# An antibody Fv against an enterobacterial DUF5076 protein

The target is a DUF5076 domain-containing protein from Enterobacteriaceae: MSEAQEEMGPESGASRGEPLPASELADLAANVSGRPSPAVVWNNADRAALAAEALWFFAERTGLANDSEEMVTVIIDFLADLMHLCKQAGITTPQINGLMMLMMAAEMHVEMEEGEIG

The starting Fv, numbered sequentially along its heavy (HC) and light (LC) chains, is: VH: EVQLVQSGAEVKEPGSSVKVSCKASGGTFSSRTISWVRQAPGQGLEWMGVISRSSGLANYAQKFQGRVTITADESTTTVYMELSSLRSDDTALYYCARLQLLPLSDYLSNYVLAPWGQGTLVTVSS VL: AIRMTQSPSSLSASVGDRVTITCRASQSISILVNWYQQKPGKAPKVLIYGASRLLSGVPSRFSGSGSGTDFTLTISRLQPEDFATYYCQQGKNILVSFGGGTKVEIK

Here is the predicted structure of the unmutated complex.
């Protein structure tokens, strides 16, 4: 398995300050393509690739999978649609949109998955 | 290990505000999510709210919405809880606690409060 | 919000007795419940997490069970140092909630 030679994701395009294209989602998704469902996850790069797979599907469905579109635009539009979904599904709090509450929880998942001590 | 150290006891008059501090010590980049819990004399534990130190987002129990504010100062690794418009039934021990998410299986994780600060007694004179 | 209903609110028992404390969640929370012990003047401490897993250093006379909505904490052979108040806490939602507590008094 070549996962030990996996590219340093943030160092590629992002280290120069250039925006990543939407098509990078498809490239990242390829790292988990062909795995059976449910996919075995070995590392955090695999988790990111699974997210990229879902986002690329969304980008294709919404017309964002084109040459000039940025990855950030796809992510923002998806998050906005998740905010609509949360409202429609009753995932809400009195203070903030339900997605923002879920983002607090997602931060804790990331901390756990990164192996934070204490 | 990580310790949470809270500010000292306070005596307050009705209608005033109190700001209790909770400082993380003895650890490194842990304790990113801090919750506040209070306990009135002879009563149970009452969750007040939570803050993510990384994003600054906070969420509060409905009972305290509009009176409680939880903030963080990352330069000092300190979280603050401010409760305004104090009344006598706000007399309580106020605890900060780290909210942790611990795995139980691949797809099941559990929120737990540990460690806890030592508590700060706030007395609101009647 | 997930409400946790804990019973009894207090109990008295003799050293050596078996004590059972129950907790009911307003919705299914799988096994996502924690149990805390609080002694007078002290912060709560976790005894059991994930319904049944004892934390390191917790005596084996403590046990937990349950899933879904109904959970129990059992102390088999109550000891004098077990005088305390016990709380369940739902761990499914980041907006945690506690049961009302059970004060255990030694006769």
């Amino acid at each position: 398995m070549s996962e030990a030679q996996e590219e340093m994701g943030p160092e590629s395009g992002a280290s120069r300050g250039e925006p990543l294209p939407a098509s990078e989602l498809a490239d990242l998704a390829a790292n988990v393509s062909g795995r059976p469902s449910p996919a075995v996850v070995w590392n955090n790069a695999d988790r990111a690739a699974l997210a990229a797979e879902a986002l690329w599907f969304f980008a294709e469905r919404t017309g964002l999978a084109n040459d000039s579109e940025e990855m950030v635009t796809v992510i923002i539009d998806f998050l906005a649609d998740l905010m609509h979904l949360c409202k429609q599904a009753g995932i809400t709090t009195p203070q903030i949109n339900g997605l923002m509450m879920l983002m607090m929880a997602a931060e804790m998942h990331v901390e756990m998955e990164e192996g934070e001590i204490g | 290990e990580v310790q949470l150290v809270q500010s000292g006891a306070e005596v307050k008059e009705p209608g005033s505000s109190v700001k209790v501090s909770c400082k993380a010590s003895g650890g490194t980049f842990s304790s990113r999510t801090i919750s506040w819990v209070r306990q009135a004399p002879g009563q149970g534990l009452e969750w007040m709210g939570v803050i993510s130190r990384s994003s600054g987002l906070a969420n509060y129990a409905q009972k305290f919405q509009g009176r409680v504010t939880i903030t963080a100062d990352e330069s000092t690794t300190t979280v603050y809880m401010e409760l305004s418009s104090l009344r006598s039934d706000d007399t309580a021990l106020y605890y900060c606690a780290r909210l942790q998410l611990l795995p139980l299986s691949d797809y099941l994780s559990n929120y737990v409060l540990a460690p806890w600060g030592q508590g700060t007694l706030v007395t609101v004179s009647s | 919000a997930i409400r946790m209903t804990q019973s009894p609110s207090s109990l008295s028992a003799s050293v050596g007795d078996r004590v059972t404390i129950t907790c009911r969640a307003s919705q299914s929370i799988s096994i996502l419940v924690n149990w805390y012990q609080q002694k007078p003047g002290k912060a709560p401490k976790v005894l059991i997490y994930g319904a049944s897993r004892l934390l390191s250093g917790v005596p084996s006379r403590f046990s937990g069970s349950g899933s879904g909505t109904d959970f129990t904490l059992t102390i088999s052979r109550l000891q004098p140092e077990d005088f305390a108040t016990y709380y369940c806490q739902q761990g499914k939602n980041i907006l945690v909630s506690f049961g009302g507590g059970t004060k255990v008094e030694i006769k």

All structures and binding outcomes here come from computation, not experiment.

## Around target Met108 and Glu107

Step 1 is HC L99Q, which, per the model, probably leaves recognition of the target intact. HC Leu99 in CDR-H3 rests against target Met108, whereas the polar glutamine only grazes it. Elsewhere, HC Asn59 gains packing with target Met101 and HC Leu57 loses it with target Met104. The starting design remains the incumbent, the best so far, and edits carry forward only when they improve on it.

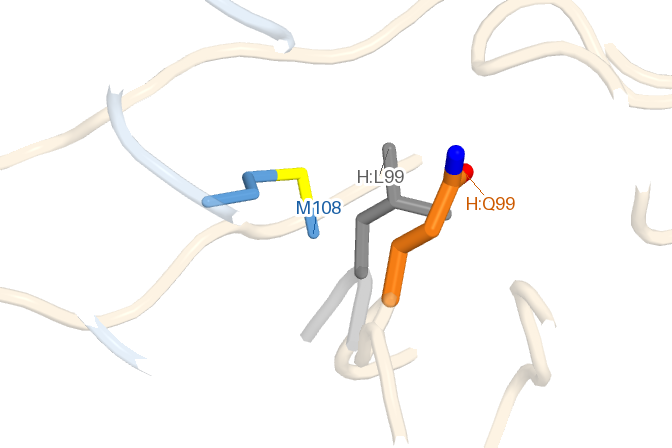
HC L99Q beside target Met108, with the old side chain gray, the new one orange and the target blue. In every panel, a dashed line is a polar contact in that particular model; the text counts only contacts that most of the models share.

In step 2, the HC T33N + HC S52P + LC L95G variant is likely to bind far less avidly than the incumbent. HC Thr33 and LC Leu95 ordinarily cover target Met108 and Met101, respectively, while HC Ser52 hydrogen-bonds to target Glu107. The variant cannot be placed reliably. Proline lacks the hydroxyl and glycine has no side chain to pack, but no single edit can be blamed.

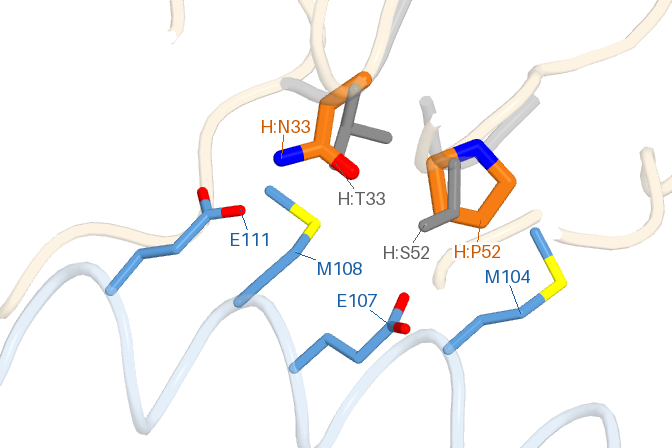
HC S52P + HC T33N, overlaid on the incumbent's pose, near target Met104, Glu107, Met108 and Glu111.

After step 3, HC S30Y + HC S55T + HC L99I, the binder is predicted to bind more loosely. Of the original residues, only HC Leu99 makes a substantial contact, with target Met108. Threonine and isoleucine branch near the backbone and might crowd their loops, though the new geometry is too uncertain to tell.

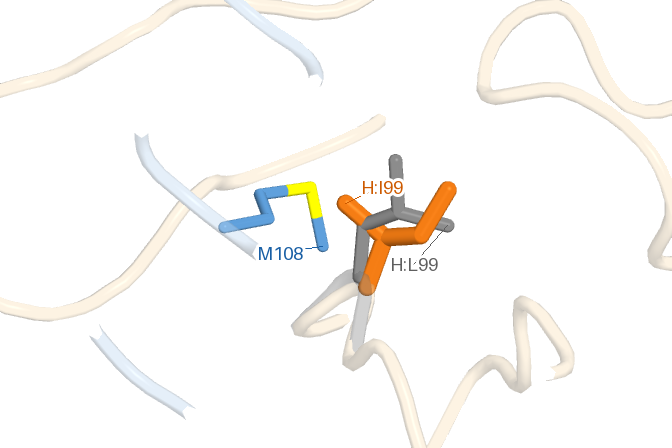
HC L99I beside target Met108.

Step 4, HC S30R + HC S55H + HC L57P, probably impairs recognition severely, per the model. In the incumbent's CDR-H2, HC Leu57 lies across target Met100 and Met104, and HC Ser55 brushes target Glu107. No dependable arrangement emerges for the variant. Proline could both shrink the hydrophobic contact and distort the loop, but its effect is not isolated.

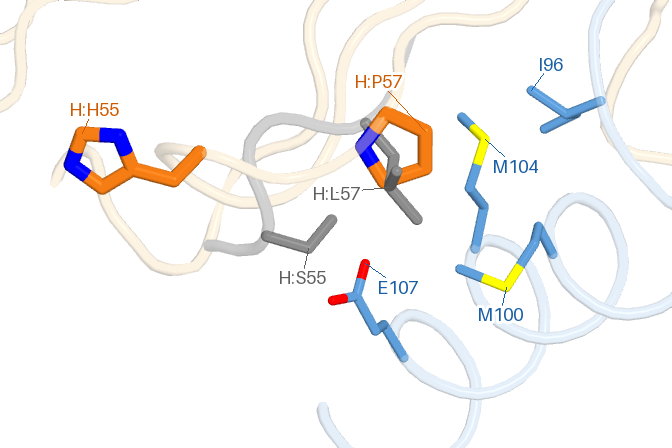
HC L57P + HC S55H, overlaid on the incumbent's pose, near target Ile96, Met100, Met104 and Glu107.

## Target Met101 and the heavy-chain loops

The step 5 variant, HC F29Y + LC L95Y, is expected to bind about as well as the incumbent. Tyrosine takes over the packing of LC Leu95 against target Met101, suggesting room for a ring at this CDR-L3 site. HC position 29 has no lasting contact before or after, and HC Leu57 loses its packing with target Met104.

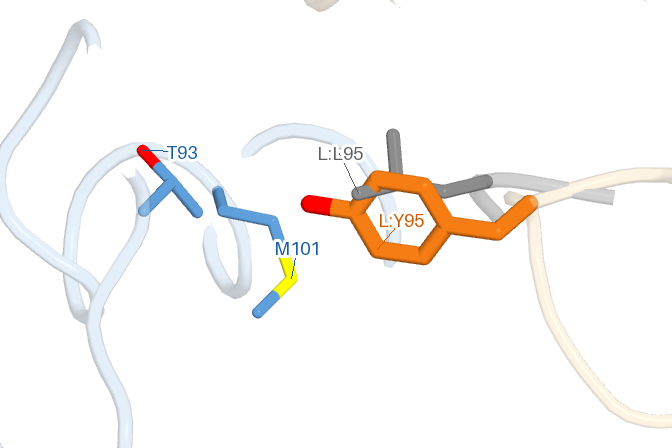
LC L95Y near target Thr93 and Met101.

After step 6, HC T33A + HC R98H + HC L99W, modelled binding is looser. HC Thr33 and HC Leu99 both meet target Met108 in the incumbent, while HC Arg98 has no stable partner on the target. Shrinking one neighbor of the methionine and greatly enlarging another may spoil the fit, although the new contacts are unresolved.

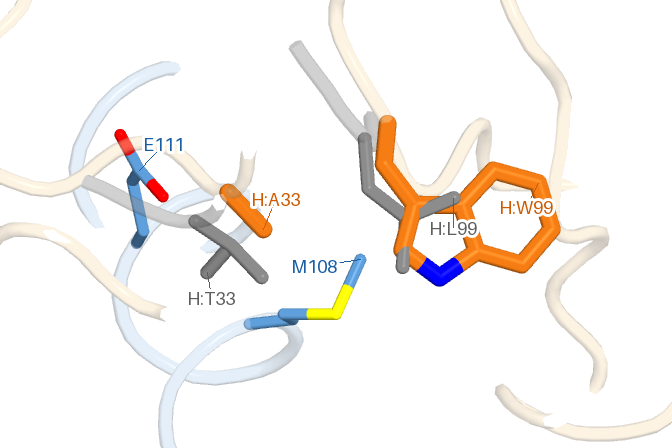
HC T33A + HC L99W near target Met108 and Glu111.

Step 7 combines HC S30Q + HC L102R + LC L95M and, per the model, probably preserves recognition. Methionine, nonpolar like leucine, keeps the contact with target Met101. The other sites are peripheral: HC Gln30 just reaches target Glu111, and HC Arg102 skims target Met112 as the leucine does.

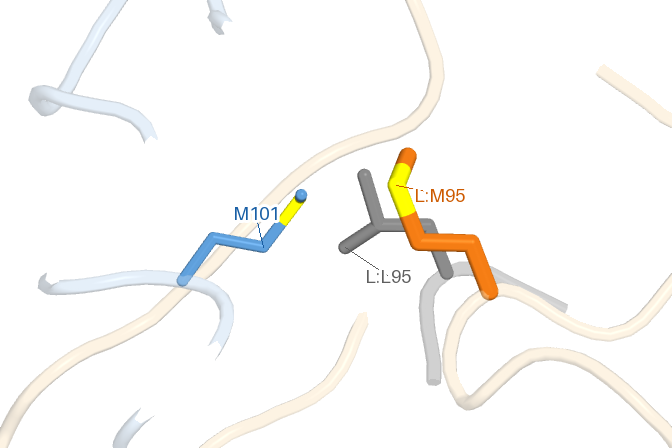
LC L95M beside target Met101.

In step 8, the LC L95V variant is likely to bind about as well as the incumbent. The shorter valine gives up leucine's packing against target Met101, so this particular contact appears dispensable.

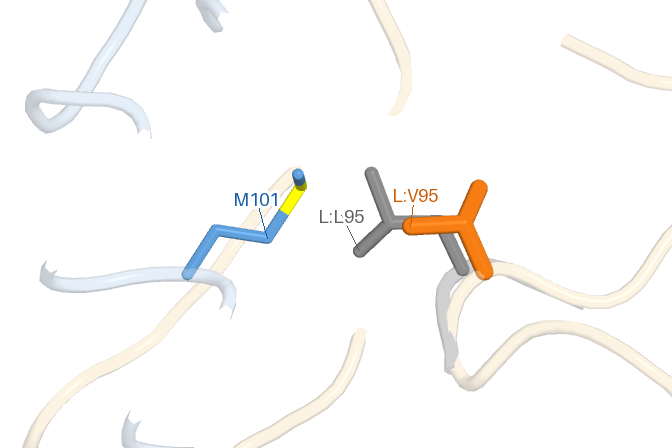
LC L95V beside target Met101.

After step 9, HC F29L, the binder is expected to bind as before. Neither side chain engages the target consistently, and leucine keeps this CDR-H1 position hydrophobic.

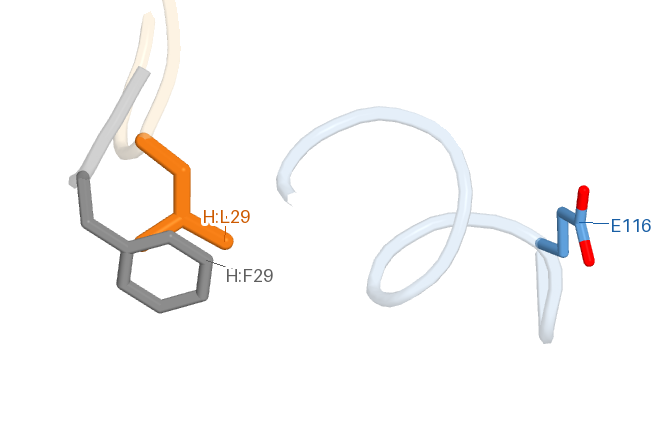
HC F29L with target Glu116.

## Along the helix from target Met104 to Glu114

Per the model, step 10, HC S52T + HC S55D, probably impairs recognition greatly. In the incumbent, target Glu107 accepts a hydrogen bond from HC Ser52 and lies close to HC Ser55. The variant's placement is uncertain, but aspartate could repel the glutamate, and threonine's extra methyl could misalign the hydroxyl.

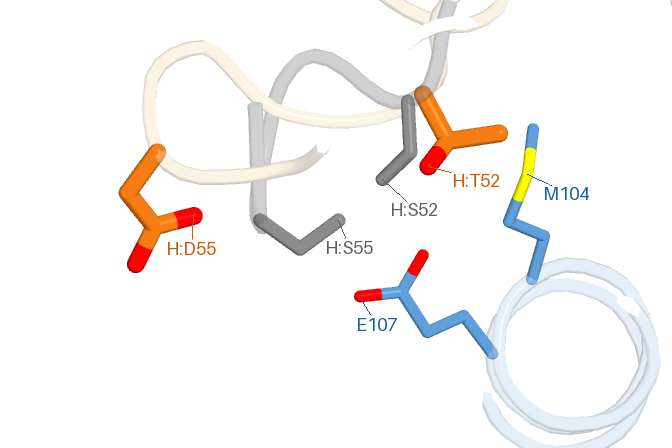
HC S52T + HC S55D, overlaid on the incumbent's pose, near target Met104 and Glu107.

The step 11 variant, HC P103Y + LC I94D, is predicted to bind less avidly than the incumbent. HC Pro103 sits against target Met112, and LC Ile94 against target Met104, Ala105 and Met108. The replacements cannot be located with confidence. Burying a carboxylate on that nonpolar patch would plausibly be costly, and losing proline may also matter.

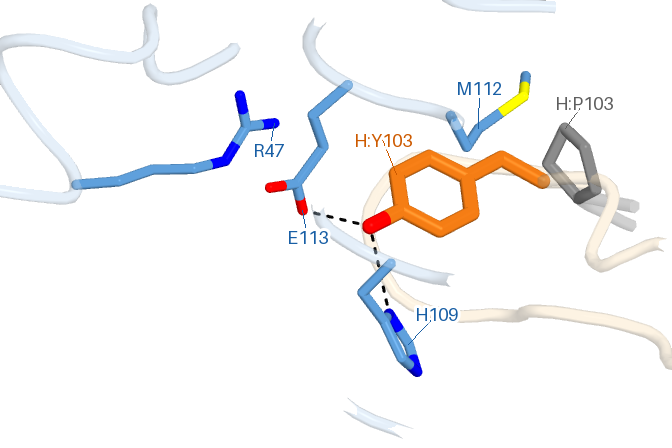
HC P103Y near target Arg47, His109, Met112 and Glu113.

After step 12, HC F29L + HC L57V + HC Y111R, the binder likely binds more loosely in the model. No trustworthy geometry results. Since HC F29L alone is neutral, suspicion falls on shortening HC Leu57 over target Met100 and Met104, or on exchanging the HC Tyr111 ring for a charge beside target Met108.

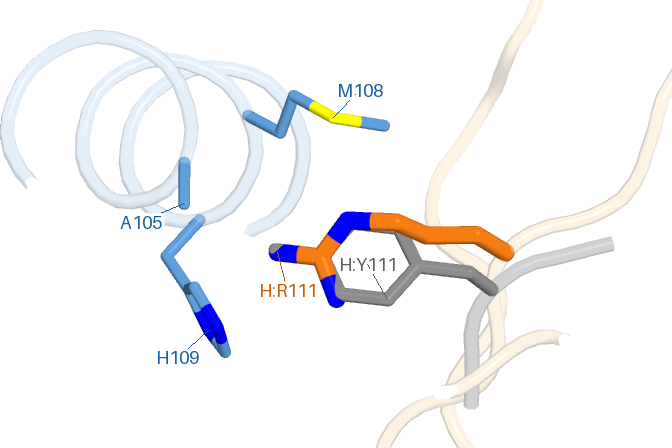
HC Y111R near target Ala105, Met108 and His109.

Step 13 is HC S31Y + HC L99F + HC L101A, which, per the model, probably enhances recognition. HC Phe99 keeps leucine's contact with target Met108, offering an aromatic face that suits methionine's polarizable sulfur. HC Ala101 still meets target Met108 and His109, and its small size may make room for the ring. HC Tyr31 brushes target Glu111, where serine has no regular contact.

Farther off, HC Arg32 gains a salt bridge to target Glu114, HC Tyr107 reaches target Val41 and HC Tyr111 reaches target Ala105, while HC Leu57 loses target Met104. The credit belongs to the combination, which becomes the incumbent.

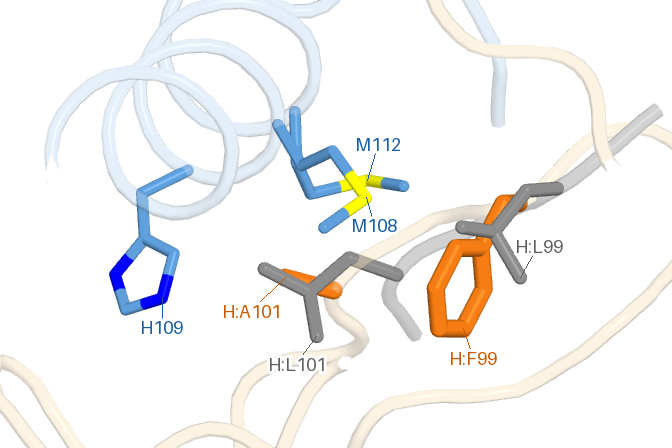
HC L101A + HC L99F near target Met108, His109 and Met112.

In step 14, the HC R98P variant is expected to bind less avidly than this incumbent. HC Arg98 now forms a salt bridge with target Glu111 and leans on target Ile117. Proline cannot supply that charge and may bend the base of CDR-H3, though the variant's contacts remain undetermined.

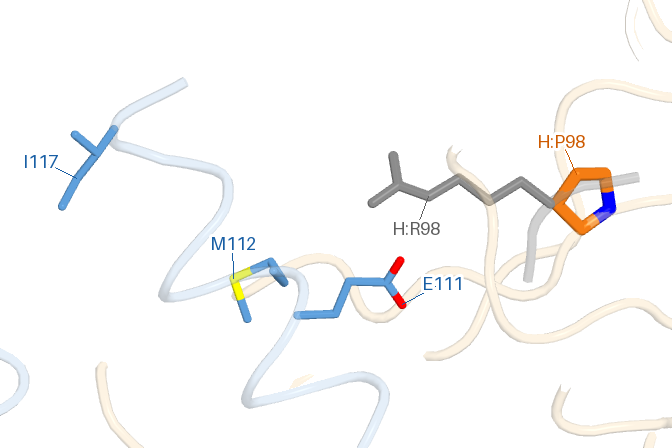
HC R98P near target Glu111, Met112 and Ile117.

After step 15, HC P103F, predicted binding is looser. Phenylalanine keeps proline's contact with target Met112 and adds target His109 and Glu113, while HC Ser109 gains a hydrogen bond to that histidine. However, HC Tyr107 leaves target Val41. Proline's control of loop shape may be worth more than the added local contacts.

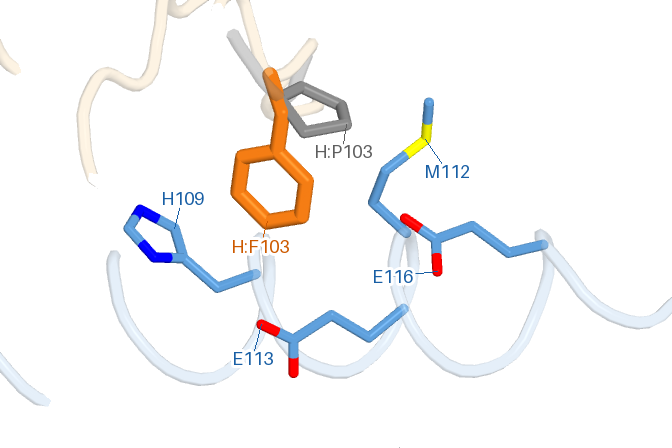
HC P103F near target His109, Met112, Glu113 and Glu116.

## The target's Gln95 loop and the adjoining helix

Step 16, HC N59L, probably enhances recognition, per the model. HC Asn59 hydrogen-bonds to target Gln95 in the starting design, but in the incumbent it only skirts target Thr93, Gln95 and Met101. Leucine settles against target Gln95, Ile96 and Met101, apparently suiting this largely nonpolar site better than an underused amide. The edit joins the incumbent.

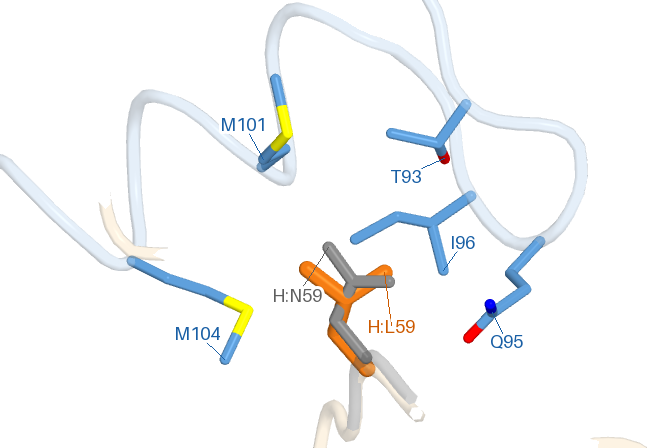
HC N59L near target Thr93, Gln95, Ile96, Met101 and Met104.

The step 17 variant, HC T33I + HC S109G, is predicted to bind more avidly than the incumbent. Isoleucine retains threonine's contact with target Met108 and extends to target Glu107, although LC Ile94 loses its packing with that methionine. HC position 109 only grazes target His109 either way. Broader packing is a plausible cause, but glycine could also relax CDR-H3. Both edits are kept.

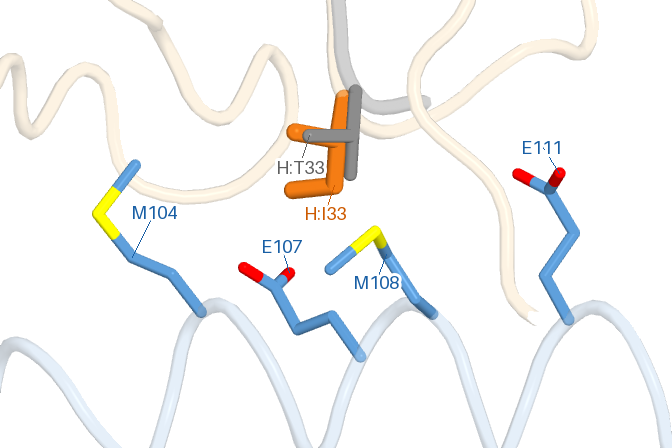
HC T33I near target Met104, Glu107, Met108 and Glu111.

## The whole interface

The best design carries HC S31Y + HC T33I + HC N59L + HC L99F + HC L101A + HC S109G. It is predicted to bind far better than the start, with moderate confidence in the modelled interface.

Its sequence is: VH: EVQLVQSGAEVKEPGSSVKVSCKASGGTFSYRIISWVRQAPGQGLEWMGVISRSSGLALYAQKFQGRVTITADESTTTVYMELSSLRSDDTALYYCARFQALPLSDYLGNYVLAPWGQGTLVTVSS VL: AIRMTQSPSSLSASVGDRVTITCRASQSISILVNWYQQKPGKAPKVLIYGASRLLSGVPSRFSGSGSGTDFTLTISRLQPEDFATYYCQQGKNILVSFGGGTKVEIK

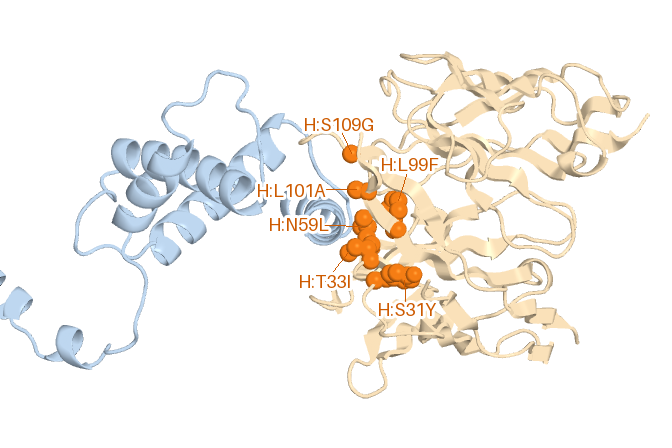
The final complex, with the target pale blue, the binder pale orange and the side chains changed from the start as orange spheres.

The predictions favor nonpolar cover for the target's methionine-rich helix. HC Ile33, HC Phe99, a small HC Ala101 and HC Tyr111 surround target Met108, although none is shown to help alone. HC Val50, HC Leu57 and LC Ile94 cover target Met104. Leucine at HC 59, against target Ile96 and Met101, is the only gain traced to a single edit.

Along the target's acidic residues, the favored design keeps hydroxyls at HC 52 and HC 54 for target Glu107, and arginines at HC 98 and HC 32 for target Glu111 and Glu114, respectively. HC Gln65 and the HC Tyr60 backbone hydrogen-bond to target Gln95. HC 29 and LC 95 tolerate other hydrophobic or aromatic side chains without evident gain.

The predictions argue directly against proline at HC 98 and against replacing HC Pro103 with phenylalanine. Less certainly, because those edits come in groups, they discourage proline in CDR-H2, an acid beside target Glu107, and charges on the methionine patch.